Q: The target is a DUF3077 domain-containing protein from Pseudomonas, with this sequence: MNKHTEVNEKLNAGAFKGPVTVPLSFVRCNVERQYLYSVCPGVPAVDALNQASCVLHSVRSALEDAGMAELIVTPSQAWLLHMAVESAKAAIDSVVEGLEKAR

The starting minibinder is: MSPKDKEYLRILREIQEILTEILEDFEEAIEILESLSPEPSEETIRQLEKLAEILETFVEKAAEVLAKLAELDNLLEN

Co-folded model of the target and the binder:
């Protein structure tokens, strides 16, 4: 039994079925409010939040590693970390929106 | 909506607010990094001090978000 099957069985056996993500666009790519990326719908909230946690841990680690190596974060590196945090926030926002629509 | 579902949503909204602040902090840091002079000066020192302040604030806010995400995991399992 793989881990996805085990997670689904736990959710189905428990009282909480869990909300899922909804489509939510992020990373604006022009002044006309077009976005390049979207959160895929239907991802269990537990998985989306775990991904957001992983991303935030990775961003912290990258900044801590740069500090330990006495390296200066470049503007390009800072922009990349910003986009990573933006994706984590989009996952959270999508779960919240899904919960609000289910009410 | 159950009290547990209301608490879950409340924590998520707190996380949303902190992540919005973090993104704004990163945007300010990027602005500073893009404007840094290669020559040492009083302005360069001031810019580096501001950058250090922003990154310290990020560490504190990131720790808070991670703690709240862990709280959500506990809430779902209980």
């Amino acid at each position: 039994m793989n881990k996805h099957t085990e997670v689904n069985e736990k959710l189905n056996a428990g009282a909480f079925k869990g909300p899922v993500t909804v489509p939510l666009s992020f990373v604006r790519c022009n002044v006309e409010r077009q976005y390049l990326y979207s959160v895929c719908p239907g991802v269990p909230a537990v998985d989306a939040l775990n991904q957001a946690s992983c991303v935030l841990h990775s961003v912290r680690s990258a900044l801590e590693d740069a500090g330990m190596a006495e390296l200066i974060v470049t503007p390009s590196q800072a922009w990349l970390l910003h986009m990573a945090v933006e994706s984590a926030k989009a996952a959270i926002d999508s779960v919240v929106e899904g919960l609000e629509k289910a009410r | 909506m159950s009290p547990k579902d209301k608490e879950y949503l409340r924590i998520l909204r707190e996380i949303q607010e902190i992540l919005t602040e973090i993104l704004e902090d990163f945007e300010e840091a990027i602005e500073i990094l893009e404007s840094l002079s290669p020559e040492p000066s009083e302005e360069t020192i001031r810019q580096l001090e501001k950058l250090a302040e922003i990154l310290e604030t990020f560490v504190e806010k990131a720790a808070e978000v991670l703690a709240k995400l862990a709280e959500l995991d506990n809430l779902l399992e209980n």

A: Every structure and binding effect discussed here comes from computation, not from measurement.

Q: Can I order the binder with F26→S/I30→Y without worrying about losing binding?

A: Yes, predicted binding holds steady. Serine at 26 gives up the phenylalanine's contact with target L81 but hydrogen-bonds to target H82, which loses its bond to binder E27. Tyrosine at 30 stays against target W79 and trades target A78 for P75. Gains and losses may cancel, and the start remains the running best.

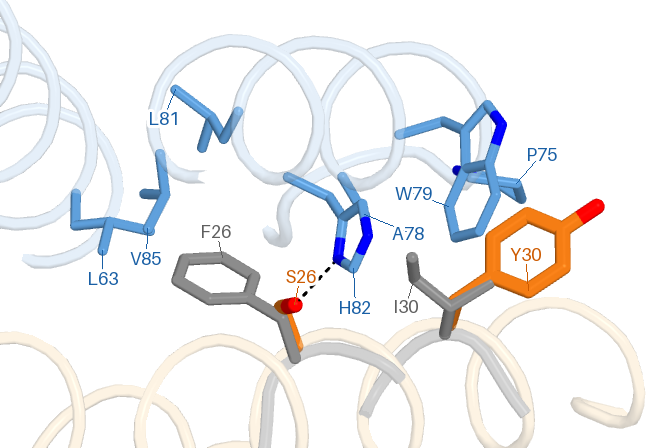
F26→S/I30→Y near target P75, W79, L81 and H82, with old side chains gray, new ones orange and target residues blue. Dashes in these pictures mark polar contacts in a single prediction; a bond that most other predictions lack is treated as absent in the text.

Q: Rate L51→A: helps, hurts, or neutral?

A: It helps, according to the prediction. Neither leucine nor alanine at this spot in the binder's second helix keeps a lasting contact with the target, so the contacts don't explain the gain. This design becomes the running best.

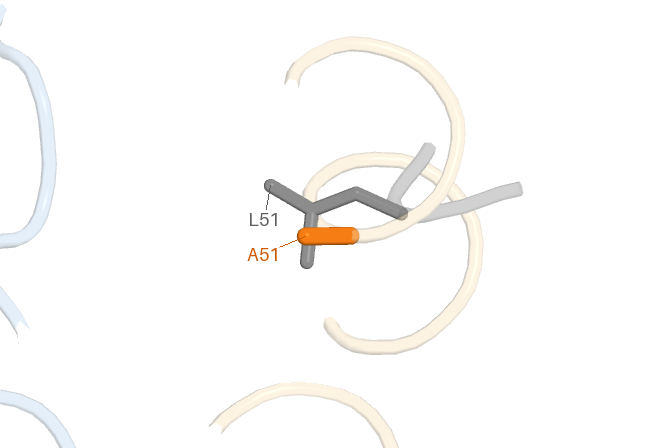
L51→A, with no target residue near enough to be drawn.

Q: What's the effect of I30→V on binding to the target?

A: Negative, as modelled. In the binder's first helix, isoleucine touches target A78 and W79, while valine, one carbon smaller, reaches only A78. Losing the tryptophan's broad nonpolar surface is the likely cost, and I30 stays.

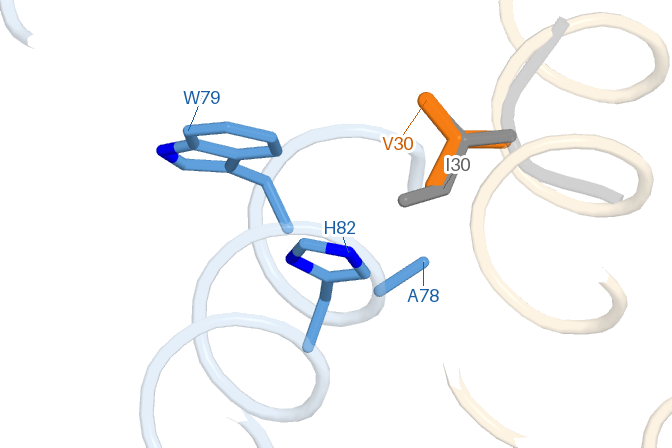
I30→V beside target A78, W79 and H82.

Q: Is L23→F safe to order without losing binding?

A: No, predicted binding drops sharply. Binder L23 nestles among target H82, V85, E86 and K89. With phenylalanine, the binder can't be placed reliably, so its new contacts are unknown. A rigid ring may be too bulky for a site that fits leucine, and L23 is retained.

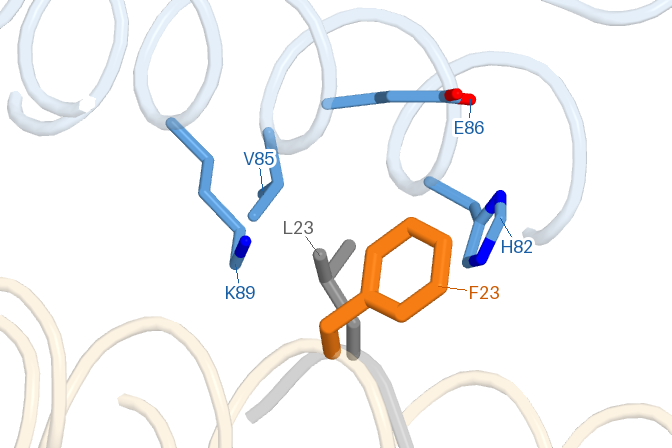
L23→F among target H82, V85, E86 and K89.

Q: Does I30→D/A63→E help, hurt, or make no difference?

A: It hurts predicted binding badly. Before the replacements, binder I30 lies against target A78 and W79, and binder A63 grazes target R60. Afterward, the modelled arrangement is too uncertain to read. A charged aspartate in a nonpolar patch is a plausible cause, though its effect can't be separated from the glutamate's. Neither is kept.

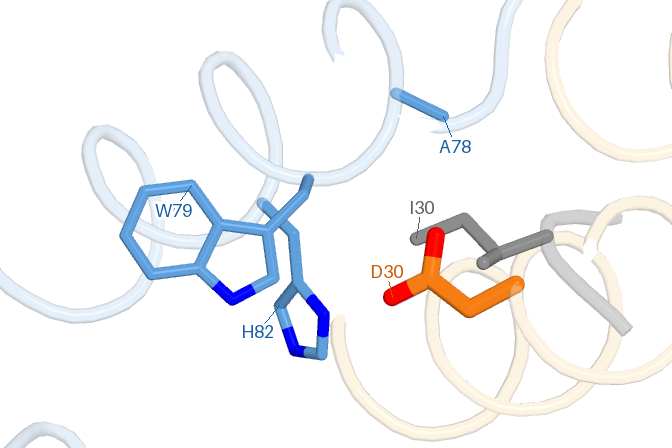
I30→D near target A78, W79 and H82.

Q: What does R13→V/E27→H do to binding?

A: Neutral is the prediction. Valine removes the salt bridge from binder R13 to target E100, and histidine only brushes target H82, to which binder E27 hydrogen-bonds. These polar links may contribute little, as often happens when water competes for them. The running best is unchanged.

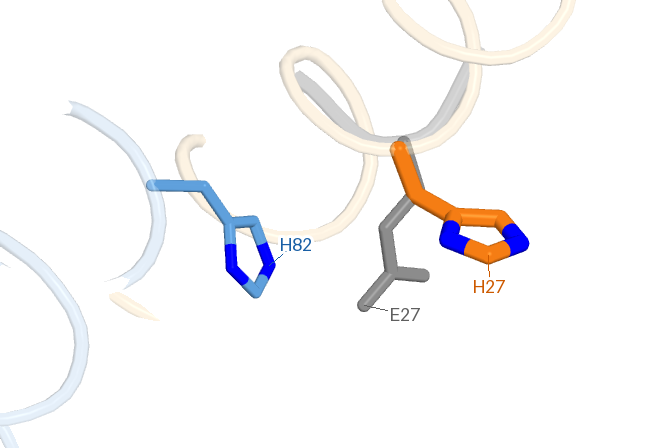
E27→H next to target H82.

Q: Can I order T20→Q/E27→A and expect to keep binding?

A: No, binding is expected to drop. Glutamine at 20 makes fuller contact with target K89 than threonine does, while alanine at 27 loses the hydrogen bond and most contact with target H82. The previous design loses that bond without harm, so the contacts don't settle the cause. Both replacements are left behind.

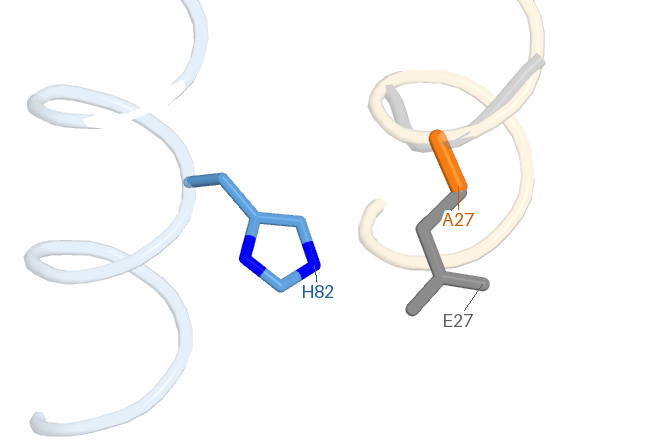
E27→A next to target H82.

Q: How does D73→I rate: helpful, harmful, or neutral?

A: Very helpful, with a large predicted gain. Near the end of the binder's second helix, aspartate hardly reaches target N50, whereas isoleucine rests against both L49 and N50 of the target. Binder Y8 and L76 also pick up target P19, and binder D5 meets target L99, although binder V65 loses target L56. A nonpolar side chain probably suits the surface at target L49 much better than a charge does. D73→I joins L51→A in the running best.

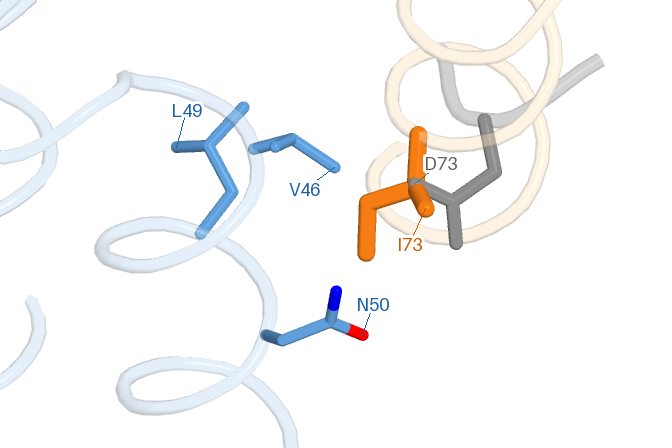
D73→I beside target V46, L49 and N50.

Q: What's the effect of Y8→V?

A: Neutral, as computed. Early in the binder's first helix, tyrosine touches target P19 and L99. Valine only skims L99, and binder D5 loses that residue too. These contacts at the end of the interface appear dispensable, but with no gain, Y8 stays.

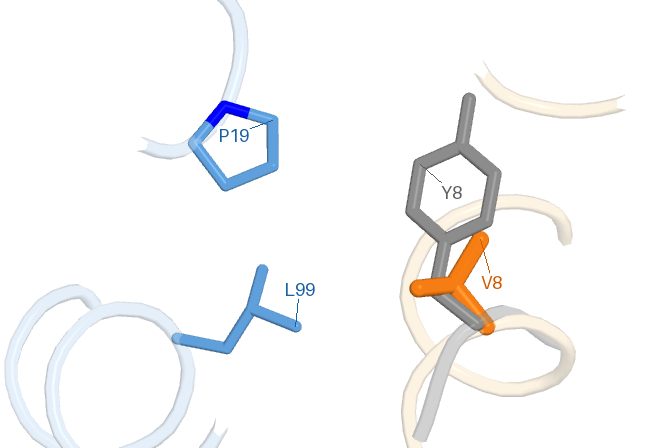
Y8→V near target P19 and L99.

Q: Could I order L66→K without giving up binding?

A: No, predicted binding falls. Leucine in the binder's second helix sits against target S53 and H57, and lysine makes only glancing contact with them. Several contacts form elsewhere, while binder L55 loses target V73. The site seems to prefer a compact nonpolar side chain to a flexible charged one, so the running best keeps L66.

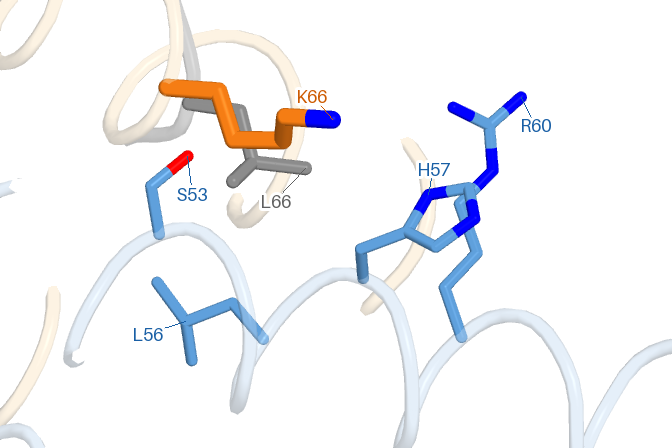
L66→K facing target S53, L56, H57 and R60.

Q: Rate E27→I/F58→I: helps, hurts, or neutral?

A: It helps modelled binding. Isoleucine at 27 gives up the hydrogen bond to target H82 but lies against both that ring and target W79. At 58, isoleucine keeps only L63 of the phenylalanine's target partners V59, R60 and L63. Binder F26 now reaches target V59, and binder L12 and I22 gain target I92 and V85, respectively. Better cover of the aromatic rings or a closer fit of the helices could be responsible, and neither replacement can be credited alone. Both enter the running best.

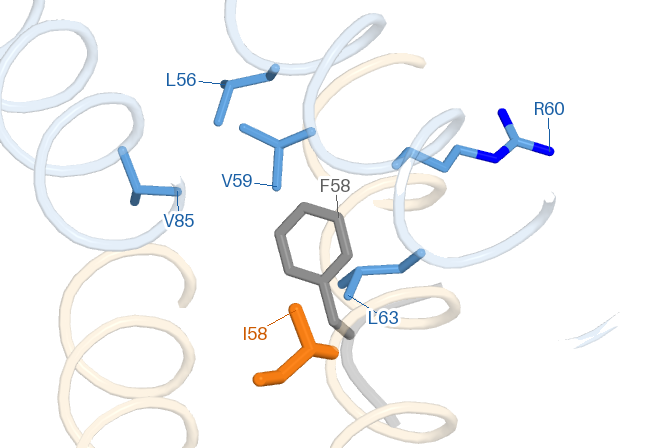
F58→I among target V59, R60 and L63.

Q: How does I30→L affect binding?

A: Neutral, by the prediction. Leucine holds on to target A78 and W79 and adds target P75, which binder L33 loses. Unlike valine, it still reaches the tryptophan, which may be why it is tolerated. The running best retains I30.

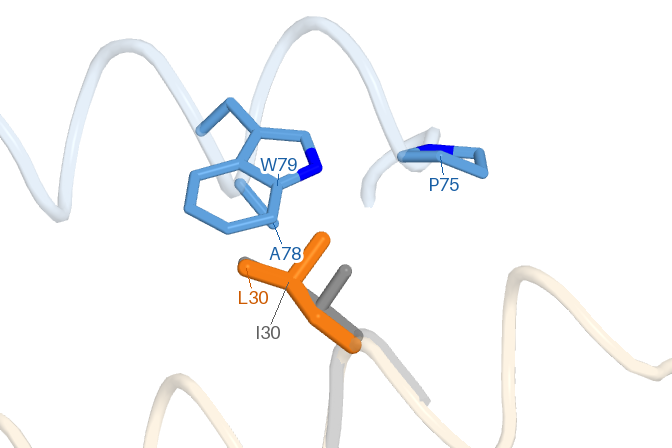
I30→L beside target P75, A78 and W79.

Q: Can I order I15→W/L76→M with no worry about binding?

A: No, computed binding weakens. Tryptophan at 15 touches target I92, just as isoleucine does. Methionine at 76 keeps target A45 and V46 and exchanges target P19 for L49, which binder L12 also gains. These contacts don't explain the drop, though tryptophan's bulk or methionine's flexibility might. Neither is carried forward.

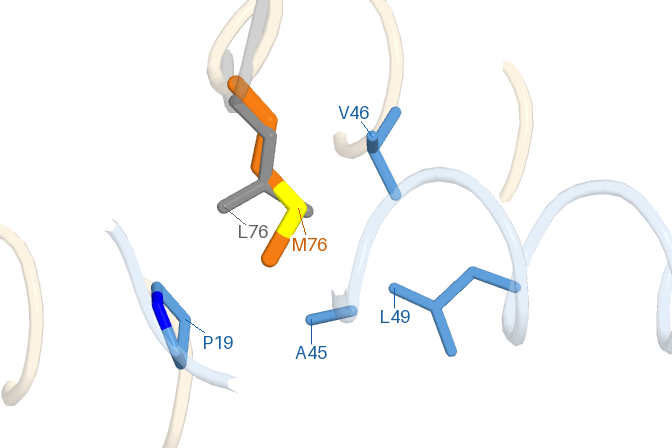
L76→M near target P19, A45, V46 and L49.

Q: Is D5→T/F26→L helpful, harmful, or neutral?

A: Neutral for predicted binding. Threonine at 5 touches target L99 as aspartate does. Leucine at 26 keeps target L81 and H82 but falls short of target V59 and A78, and binder L76 loses target A45. The ring's extra reach appears unnecessary here, and the running best stands.

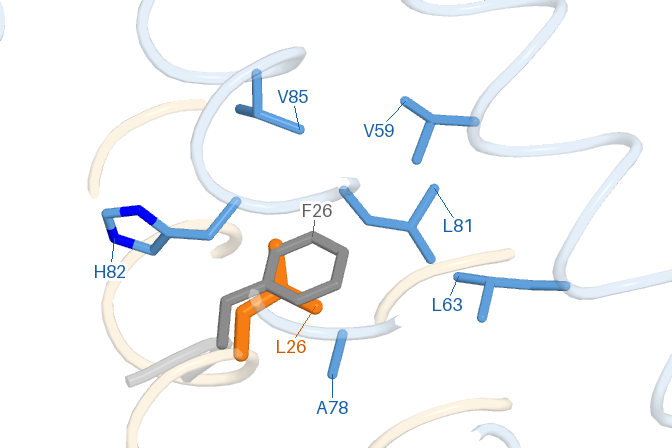
F26→L among target V59, A78, L81 and H82.

Q: What's the effect of F26→T/L66→H?

A: Negative, in the prediction. Threonine at 26 hydrogen-bonds to target H82 but loses target V59, A78 and L81. Histidine at 66 hydrogen-bonds to target S53 but loses target L56 and H57. The new bonds and a few contacts gained elsewhere apparently don't repay the lost packing. The result for L66→K, along with the tolerated serine at 26, casts suspicion on position 66 without proving it. Neither replacement is adopted.

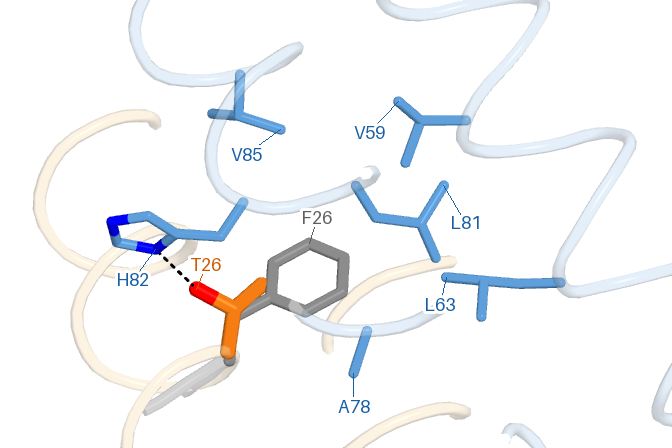
F26→T among target V59, A78, L81 and H82.

Q: Would binding hold up if I ordered L12→V?

A: No, it is predicted to decline. Leucine in the binder's first helix spans target I92 and V96, while valine reaches only V96. Nearby, binder L9 loses target V96 and L99, and binder D5 loses target L99 too. Leucine's length probably helps seat this whole end of the helix, so L12 stays.

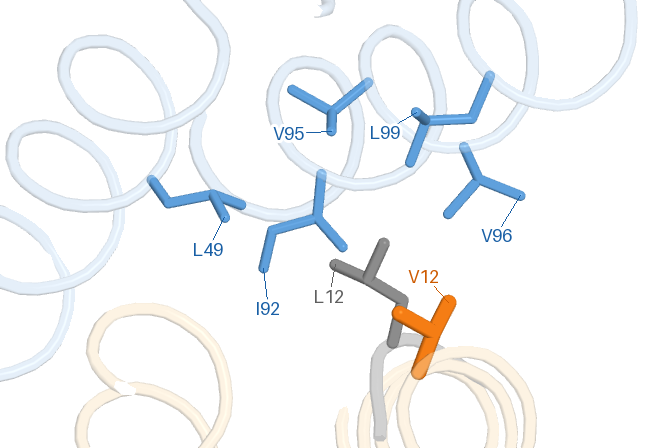
L12→V facing target I92, V96 and L99.

Q: Your rating for F26→L/L48→I: helps, hurts, or neutral?

A: Neutral, as modelled. Leucine at 26 again retains target L81 and H82 while letting go of target V59 and A78. Binder L48 only brushes target I72, and isoleucine there has no lasting target contact, so little seems to be at stake. The running best is unchanged.

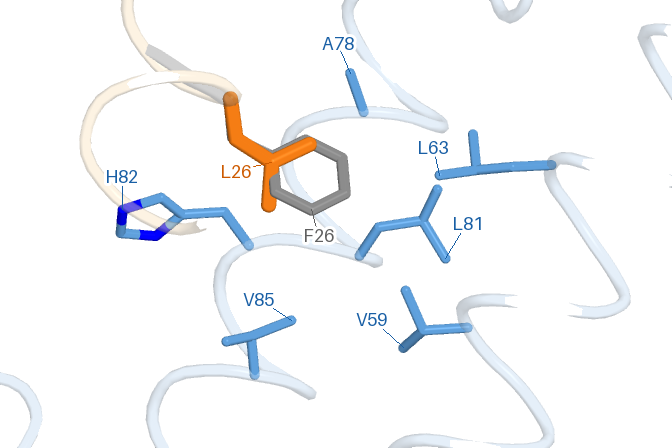
F26→L near target V59, L63, A78, L81 and H82.

Q: What verdict describes the effect of T20→I/I30→L?

A: Neutral, going by computed binding. Isoleucine at 20 leans more fully on target K89 than threonine does, and leucine at 30 adds target P75 to A78 and W79. Meanwhile, binder L12 loses target I92 and binder L33 loses target P75. The changes may offset each other, and neither replacement is kept.

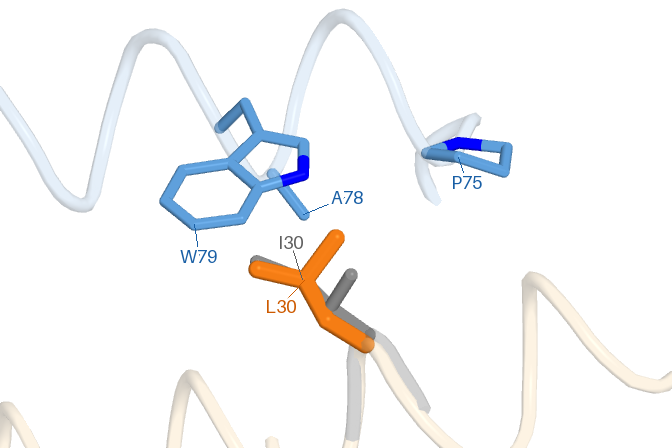
I30→L near target P75, A78 and W79.

Q: Which design is best overall?

A: The one carrying E27→I/L51→A/F58→I/D73→I. It is predicted to bind far better than the start, and its interface is modelled with confidence. Its sequence is: MSPKDKEYLRILREIQEILTEILEDFIEAIEILESLSPEPSEETIRQLEKAAEILETIVEKAAEVLAKLAELINLLEN

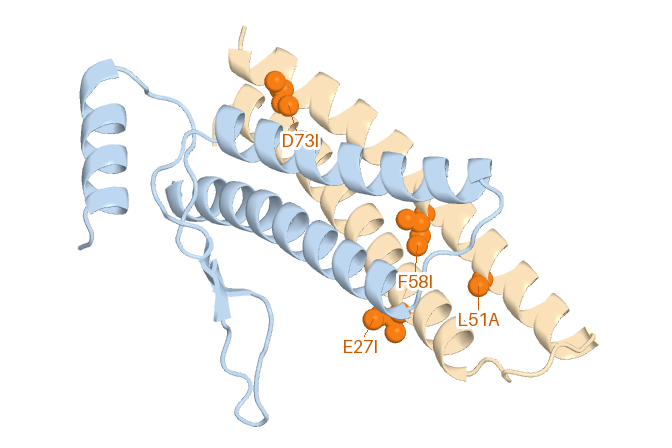
The whole final complex, with the target pale blue, the binder pale orange and the side chains of E27→I/L51→A/F58→I/D73→I as orange spheres.

Q: What does this target want from a binder?

A: The predictions favor two helices that lay mostly medium-sized nonpolar side chains along the target's helices. On the binder's first helix, that means leucine at 12 against target I92 and V96, leucine at 23 against target H82, V85 and E86, and isoleucine or leucine at 30, long enough to reach target W79. On the second, it means leucine at 66 against target S53, L56 and H57, and isoleucine at 73 against target L49 and N50, the replacement with the largest predicted gain. Isoleucines at 27 and 58 are favored as a pair, and alanine at 51 is favored for reasons the contacts don't show.

There appears to be more freedom at binder positions 8 and 13, and position 26 accepts leucine as well as phenylalanine. The predictions argue against shortening 12 or 30 to valine, putting phenylalanine at 23, or having lysine at 66 or aspartate at 73. They also disfavor I30→D/A63→E, T20→Q/E27→A, I15→W/L76→M and F26→T/L66→H, though only as pairs. Overall, they favor well-fitted nonpolar contact over extra bulk or added hydrogen bonds.